Interviewer: The target is a 3-hydroxyacyl-ACP dehydratase FabZ family protein from an unclassified Streptomyces.

Target sequence: MLEHGEIRGRIPHAHPMLHVDRVLEMEPYDLIVTSKAITGSETCYARLGPGVGQPALRYPPSLLIESWGQGGALLWLERERTRGDAAGDAPVLAALRDITFHRGVHPGDTLRHTVRIDQYTASGVIMSGETRCEGNLVAEVGYALAVLRPSAGLV

Starting minibinder: MRVDLEISSPSDESPNFTIRAIATKDEDGRIIIKEVKATVPKSASPEEIQQAAYEALDKAVDLLN

Here is the predicted structure of the unmutated complex.
Amino acid sequence: MLEHGEIRGRIPHAHPMLHVDRVLEMEPYDLIVTSKAITGSETCYARLGPGVGQPALRYPPSLLIESWGQGGALLWLERERTRGDAAGDAPVLAALRDITFHRGVHPGDTLRHTVRIDQYTASGVIMSGETRCEGNLVAEVGYALAVLRPSAGLV
Amino acid sequence: MRVDLEISSPSDESPNFTIRAIATKDEDGRIIIKEVKATVPKSASPEEIQQAAYEALDKAVDLLN
């Protein structure tokens, strides 16, 4: 388990684009489970006025997928660090296929992301997984291809 | 609802990155498909390409909701 203070600096993302609060579980090279609390203070809600209803407060699907994918980045960069290959490159998603969204999530919900690395390739990783909230399936990702790109924010 | 997101690299026939987000929904035996397309200059940074891809994904989902 990693608390948020231990996550900071392990991937190049930082406020306001670091969307992982905790690492709940990690099986090295294979699987990571992360959590992200959704709050009313998220930057995606910055332009909403008073009196909006819950539909306007649905967490964006793209940020949900980004939060999930940052878990994969943590898992992948831990492997690259152990191998001594983490030379300032950052994982980015190159393709996403077979995403299923089952339900929306809102402020007050906590996301539980599961990310599996299904295959390591010469230039990237193939990942799959899911997101749950209170045990209920929120989203599934059948295929995600991530590749390494040079990062300005080297660690 | 099911979504696919494709980012195609520039080629001789298509000088820019091409983004396709395809949202699919089965509603009472009817298949409803919405597609959002975008192009991004080949000079764009990886972050710019990814942002455009995420915008297309959110738009495609919104068109089906």

Designer: Every structure and outcome here is a computer prediction, and none is a laboratory measurement.

Interviewer: What happens with M1F/D4K/D58W?

Designer: Predicted affinity falls sharply. Originally, Met1 and Asp4 in the binder's first strand hydrogen-bond to the backbone of target Phe101 and Asp98, and its helical Asp58 bonds to target Ser62. The new design cannot be placed reliably, so no single culprit emerges.

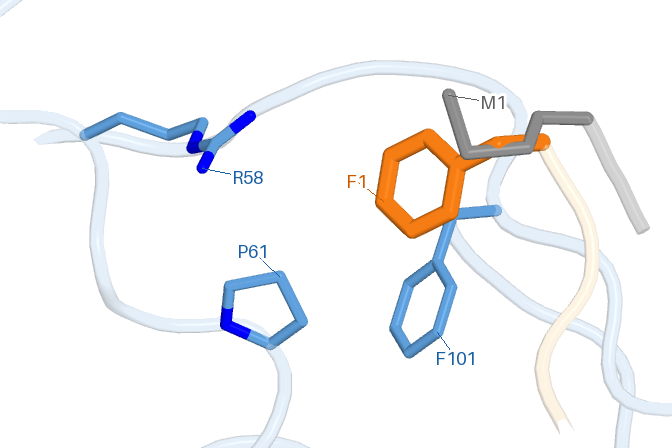
M1F near target Arg58, Pro61 and Phe101, with the old side chain gray, the new one orange and target residues blue. These views use one predicted model apiece and draw its polar contacts as dashes; the discussion ignores those that don't recur across predictions.

Interviewer: And I7L/Y54H/D58S?

Designer: That is expected to hurt. Leu7 gains a backbone bond to target Ala94, but in the binder's helix, His54 loses tyrosine's hydrogen bond to target Glu66, and Ser58 only grazes target Ser62. The binder shifts and lets go of target Pro61, plausibly because those polar anchors are gone.

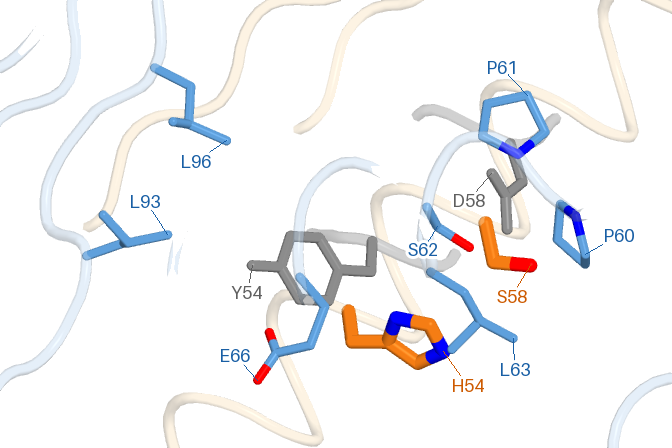
Y54H/D58S with target Pro61, Ser62, Leu63 and Glu66.

Interviewer: What about P10D/P46A?

Designer: It is predicted to bind much more tightly and becomes the working design. Binder position 10, in a loop, has no lasting target contact either way. In the helix, Ala46 rests against target Arg149 as proline did, but now binder Ile49 joins it, and the backbone of binder Lys42 and Ala44 hydrogen-bonds to that arginine. Removing proline's ring may let this region settle, though the substitutions are not tested separately.

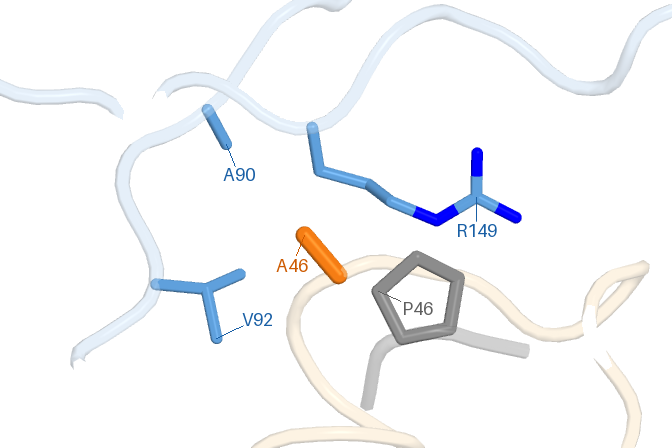
P46A beside target Ala90, Val92 and Arg149.

Interviewer: How does Y54K fare on that background?

Designer: The calculation strongly disfavors it. Binder Tyr54 lies against target Ser62 and Glu66 and hydrogen-bonds to the glutamate. Lysine might seem a natural partner for that acid, yet it keeps only the Ser62 contact. Opposite charge apparently cannot replace a well-placed hydrogen bond.

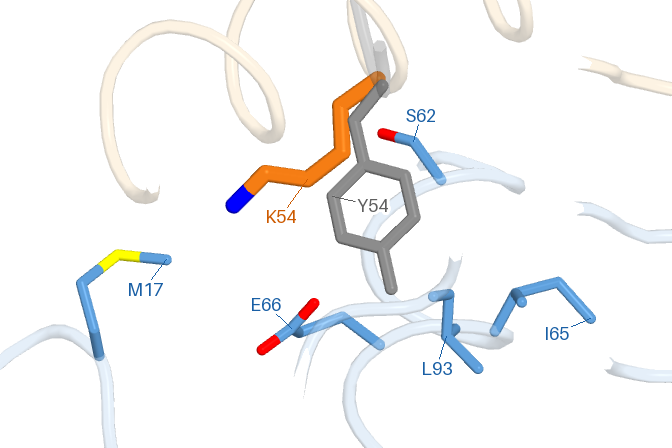
Y54K near target Ser62, Ile65 and Glu66.

Interviewer: What does I7A/L57N do?

Designer: It is expected to hurt badly. Binder Ile7 covers target Ala94 and pairs with its backbone, while binder Leu57 leans on target Pro61 and Ser62. Both substitutions remove hydrophobic surface, but with no dependable arrangement for the complex, their effects cannot be separated.

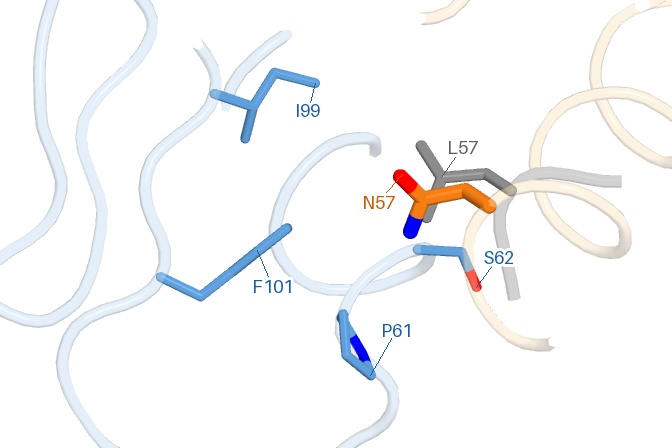
L57N with target Pro61, Ser62, Ile99 and Phe101.

Interviewer: Next is R2V/Q50L.

Designer: Predicted affinity drops steeply. In the binder's strand, Val2 still touches target Asp98 but cannot form arginine's salt bridge. In its helix, Leu50 still touches target Leu93 but lacks the amide with which glutamine bonds to that residue's backbone. Nonpolar contact seems a poor exchange for these polar links.

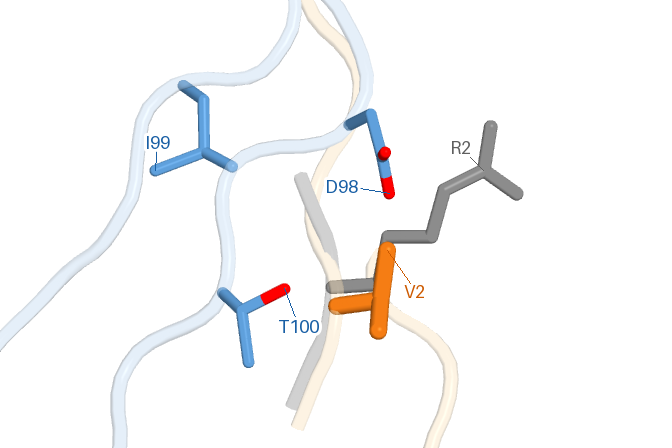
R2V beside target Asp98, Ile99 and Thr100.

Interviewer: And the aromatic pair I7F/F17W?

Designer: This design is predicted to bind far more weakly. Binder Phe7 stays against target Ala94 but loses the backbone pairing. In the binder's second strand, Trp17 gives up phenylalanine's faint contact with target Arg149, and binder Lys42, Ala44 and Ala46 release that arginine too. The larger rings may crowd this corner.

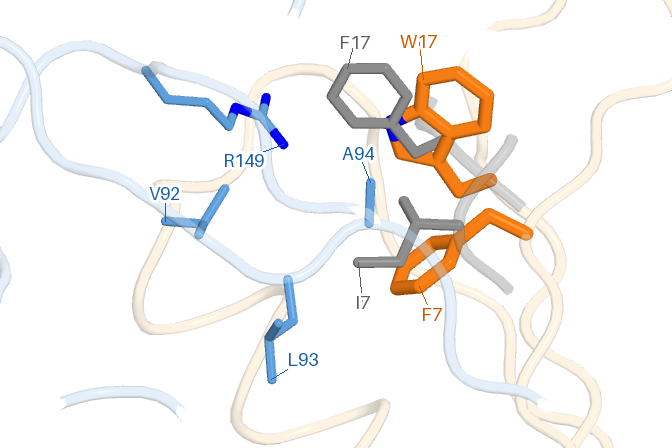
I7F/F17W near target Val92, Leu93, Ala94 and Arg149.

Interviewer: What comes of E6M/K42A?

Designer: The pair is predicted to be very harmful. Met6 in the binder's strand settles against target Ala95 and Arg97, which glutamate only brushed. However, binder loop residues 42 and 44 lose their backbone bonds to target Arg149. Alanine has the same backbone atoms as lysine, so I suspect the loop has moved.

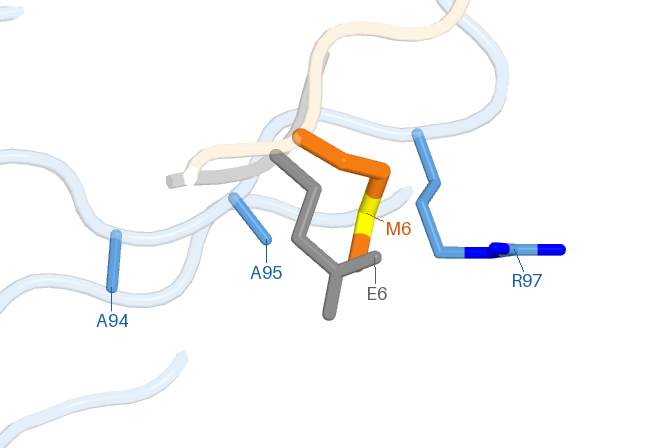
E6M alongside target Ala94, Ala95 and Arg97.

Interviewer: How about R2D/A46S/Q50S?

Designer: It is heavily disfavored by the calculation. Binder Asp2 finds a hydrogen bond to target Thr100 but forfeits the salt bridge to target Asp98, which now has binder Asp4's like charge close by. Binder Ser46 only skims target Arg149, and Ser50 appears too short to reach target Leu93.

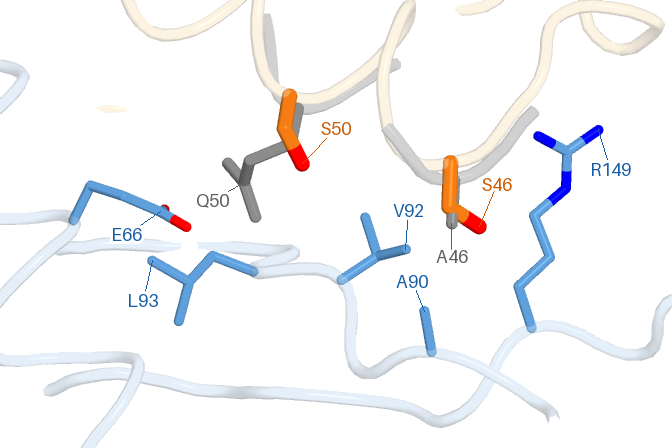
A46S/Q50S near target Ala90, Val92, Leu93 and Arg149.

Interviewer: And R2K/A46L?

Designer: Predicted affinity falls a long way. Binder Lys2 preserves the salt bridge to target Asp98. Binder Leu46, though, meets target Val92 instead of Arg149, and binder Gln50 loses its bond to target Leu93. Extra bulk at 46 may displace the helix, although lysine could share the blame.

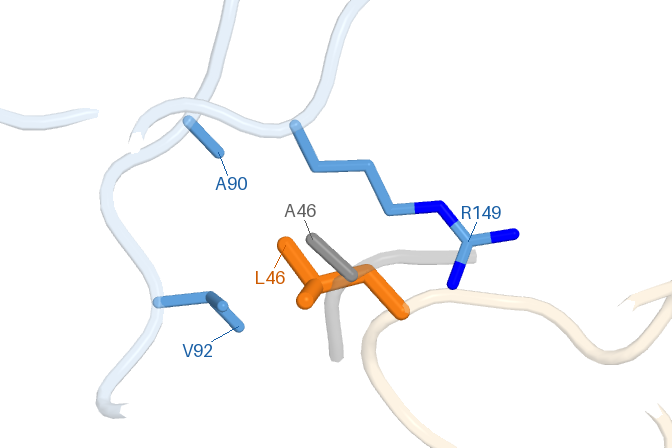
A46L with target Ala90, Val92 and Arg149.

Interviewer: What does E47F do alone?

Designer: It is predicted to be harmless, with no clear gain, so the working design stays. Glu47 in the binder's helix has no persistent partner on the target, whereas phenylalanine reaches the target's loop residues Pro12 and His13. The contacts do not explain why that added surface earns nothing.

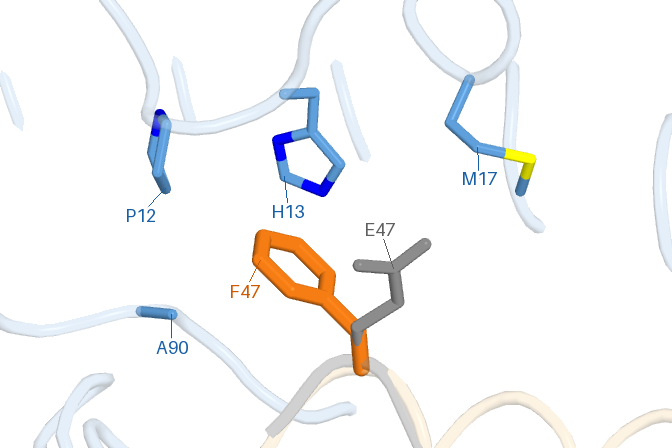
E47F facing target Pro12, His13, Met17 and Ala90.

Interviewer: Then R2I/D58I?

Designer: Expect it to hurt considerably. Binder Ile2 loses the salt bridge to target Asp98, and binder Ile58 touches target Ser62 without aspartate's hydrogen bonds to its side chain and backbone. Binder Ile7 and Ser9 pick up target Pro150 and Ala152, which apparently does not compensate.

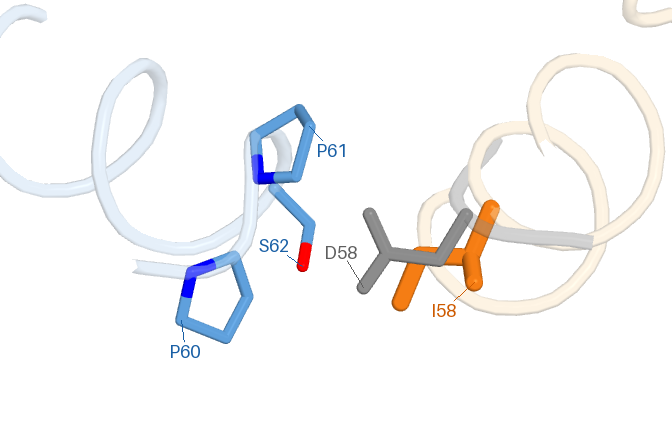
D58I beside target Pro60, Pro61 and Ser62.

Interviewer: What about I49D/Y54W, both in the helix?

Designer: The calculation strongly disfavors this design and cannot settle on how it docks. Aspartate removes binder Ile49's hydrophobic contact with target Arg149, and tryptophan puts a larger ring where binder Tyr54 bonds to target Glu66. Either could be disruptive.

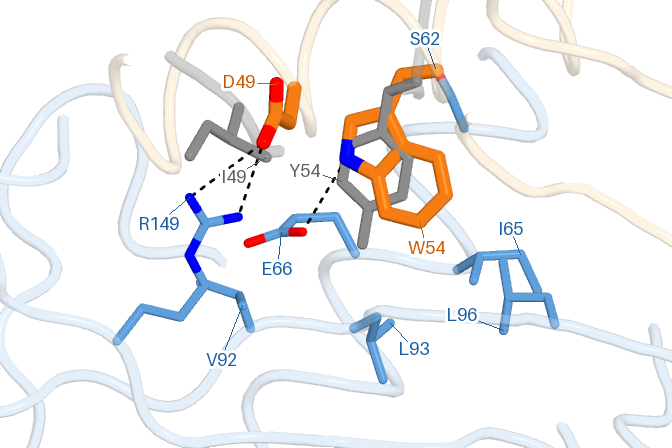
I49D/Y54W near target Ser62, Glu66, Leu93 and Arg149.

Interviewer: And S43T/Y54D?

Designer: It is predicted to bind more weakly. Thr43 in the binder's loop, like serine, makes only glancing contact. Binder Asp54 replaces the hydrogen bond to target Glu66 with a nearby like charge, a likely source of repulsion. A new salt bridge from binder Asp62 to target Arg58 does not make up the difference.

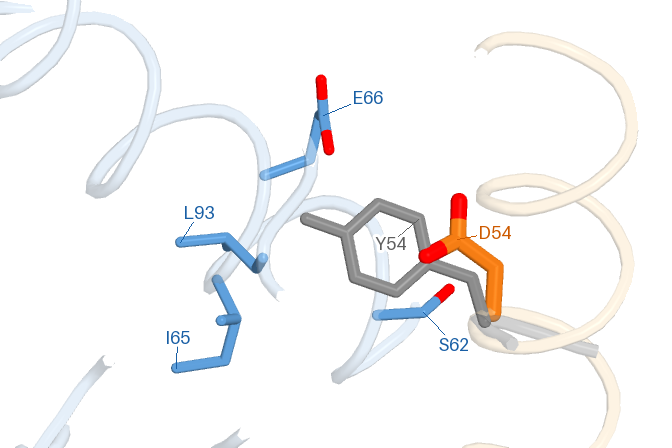
Y54D near target Ser62, Ile65 and Glu66.

Interviewer: How does I7R/F17Y turn out?

Designer: Predicted affinity is much lower. Binder Arg7 loses isoleucine's close fit and backbone bond with target Ala94, and Tyr17 has no stable target contact. Binder Lys42, Ala44 and Ala46 again detach from target Arg149, suggesting that this corner is sensitive to changes at 7, 17 or both.

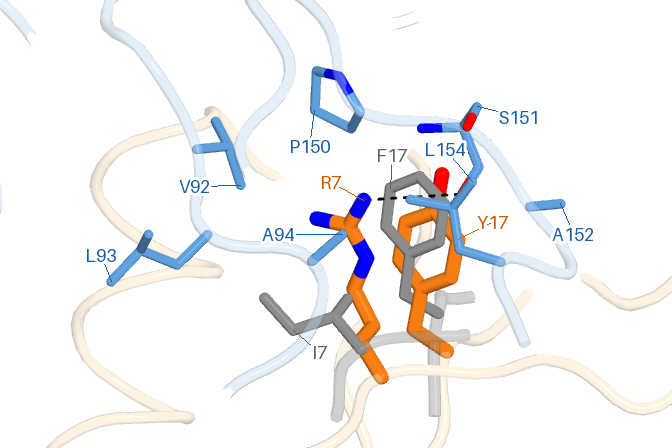
I7R/F17Y with target Val92, Leu93, Ala94 and the Pro150 loop.

Interviewer: What about I49M/L57A?

Designer: Predicted affinity is essentially unchanged, and the working design stays. Binder Met49 takes over isoleucine's contact with target Arg149. Binder Ala57 no longer reaches target Pro61 or Ser62, but binder Met1 and Ala46 gain contacts with target Phe101 and Ala90, perhaps offsetting the loss.

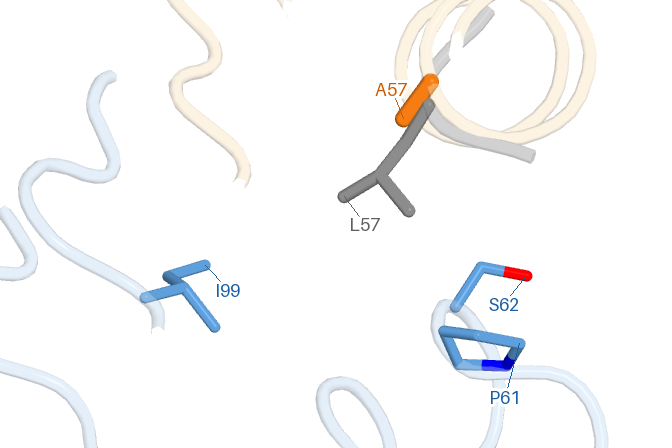
L57A near target Pro61, Ser62 and Ile99.

Interviewer: And Q50G?

Designer: That alone is predicted to be very harmful. Glycine loses binder Gln50's contacts with target Val92 and Leu93, including the hydrogen bond, and binder Lys42, Ala44 and Ala46 come away from target Arg149. Glutamine seems to brace this whole region, and glycine may also loosen the helix.

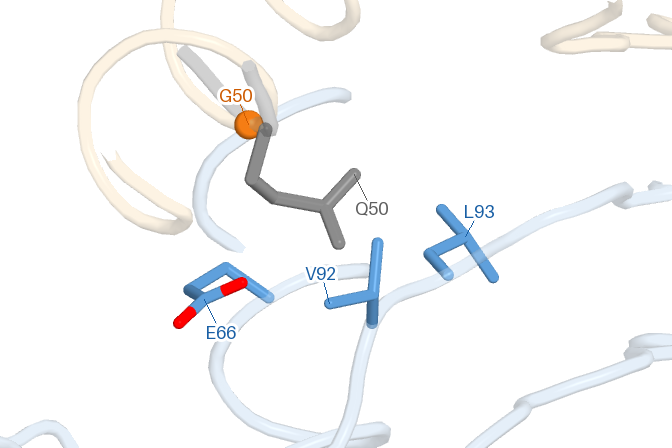
Q50G beside target Glu66, Val92 and Leu93.

Interviewer: What happens with L5Q?

Designer: It is expected to help, and it becomes the working design. Gln5 in the binder's strand keeps leucine's backbone bond and side-chain contact with target Leu96, so local contacts do not explain the gain. Farther away, binder Ser45 meets target Ala152, and Ala46 touches target Ala90 and bonds to the backbone of Pro150, while binder Ala44 and Ile49 leave target Arg149.

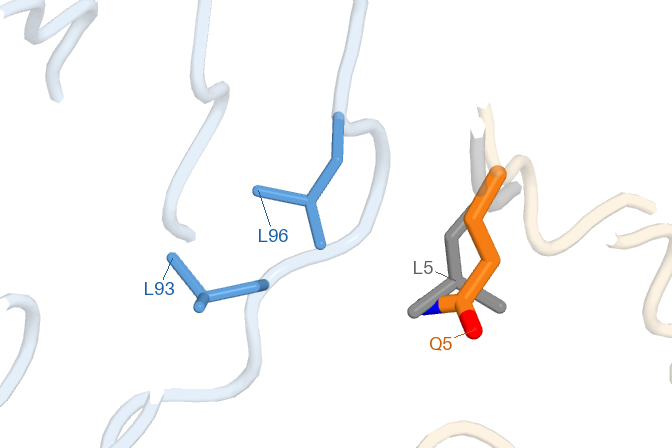
L5Q with target Leu93 and Leu96.

Interviewer: And E47F/Y54N/L57F on top of that?

Designer: Predicted affinity rises, and all three substitutions are carried forward. Binder Glu47 by now hydrogen-bonds to target Ser151 and Ala152; phenylalanine trades those bonds for a niche of target Pro12, His13, Met17, Ala90 and Ser151. Binder Asn54 preserves the hydrogen bond to target Glu66. Binder Phe57 extends beyond target Pro61 to Ser62, Leu96, Ile99 and Phe101. Better hydrophobic burial is a plausible cause, but none can be credited alone, and E47F by itself made no difference earlier.

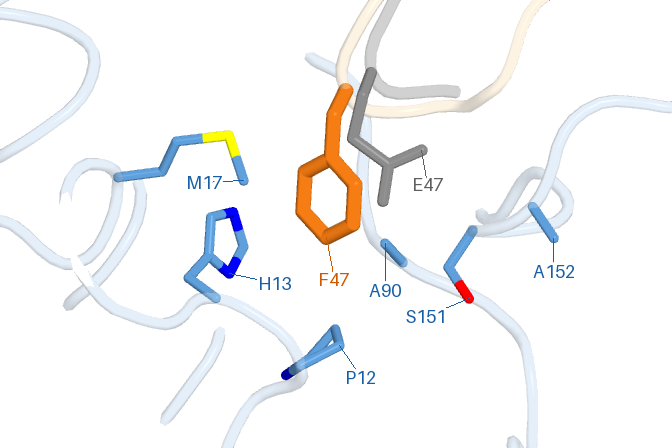
E47F among target Pro12, His13, Met17, Ala90, Ser151 and Ala152.

Interviewer: Which design is best overall?

Designer: That last one, carrying L5Q/P10D/P46A/E47F/Y54N/L57F. It is predicted to bind far more tightly than the start, with a confidently modelled interface.

Final sequence: MRVDQEISSDSDESPNFTIRAIATKDEDGRIIIKEVKATVPKSASAFEIQQAANEAFDKAVDLLN

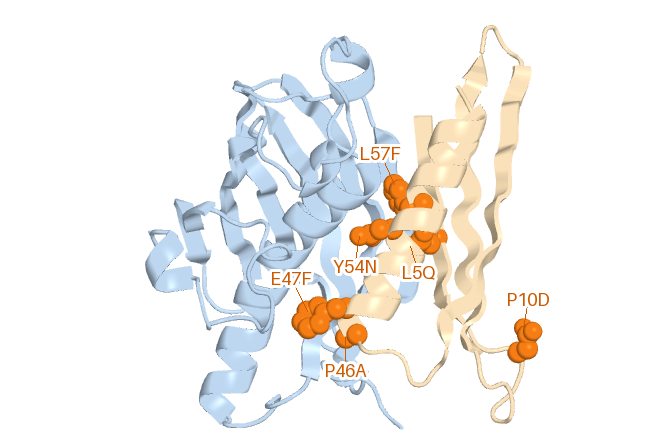
The final complex, with the target pale blue, the binder pale orange and side chains that differ from the start as orange spheres.

Interviewer: So what does this target want from a binder?

Designer: The predictions favor a strand whose positions 1, 3, 5 and 7 pair with the backbone of target Phe101, Ile99, Leu96 and Ala94. They favor keeping binder Arg2 opposite target Asp98, Gln5 over target Leu96, and Ile7 and Phe17 unchanged. A small alanine at binder 46 seems to let the preceding loop lie close to target Arg149.

Along the binder's helix, they favor hydrogen-bonding side chains: Gln50 for target Leu93, tyrosine or asparagine at 54 for target Glu66, and Asp58 for target Ser62. Phenylalanines at 47 and 57, introduced together with Asn54, fill the hydrophobic patches on either side.

They disfavor designs with a charge at binder 54, extra bulk at 7, 17 or 46, or nonpolar replacements at 2, 50 or 58, though much of that evidence comes from combined substitutions.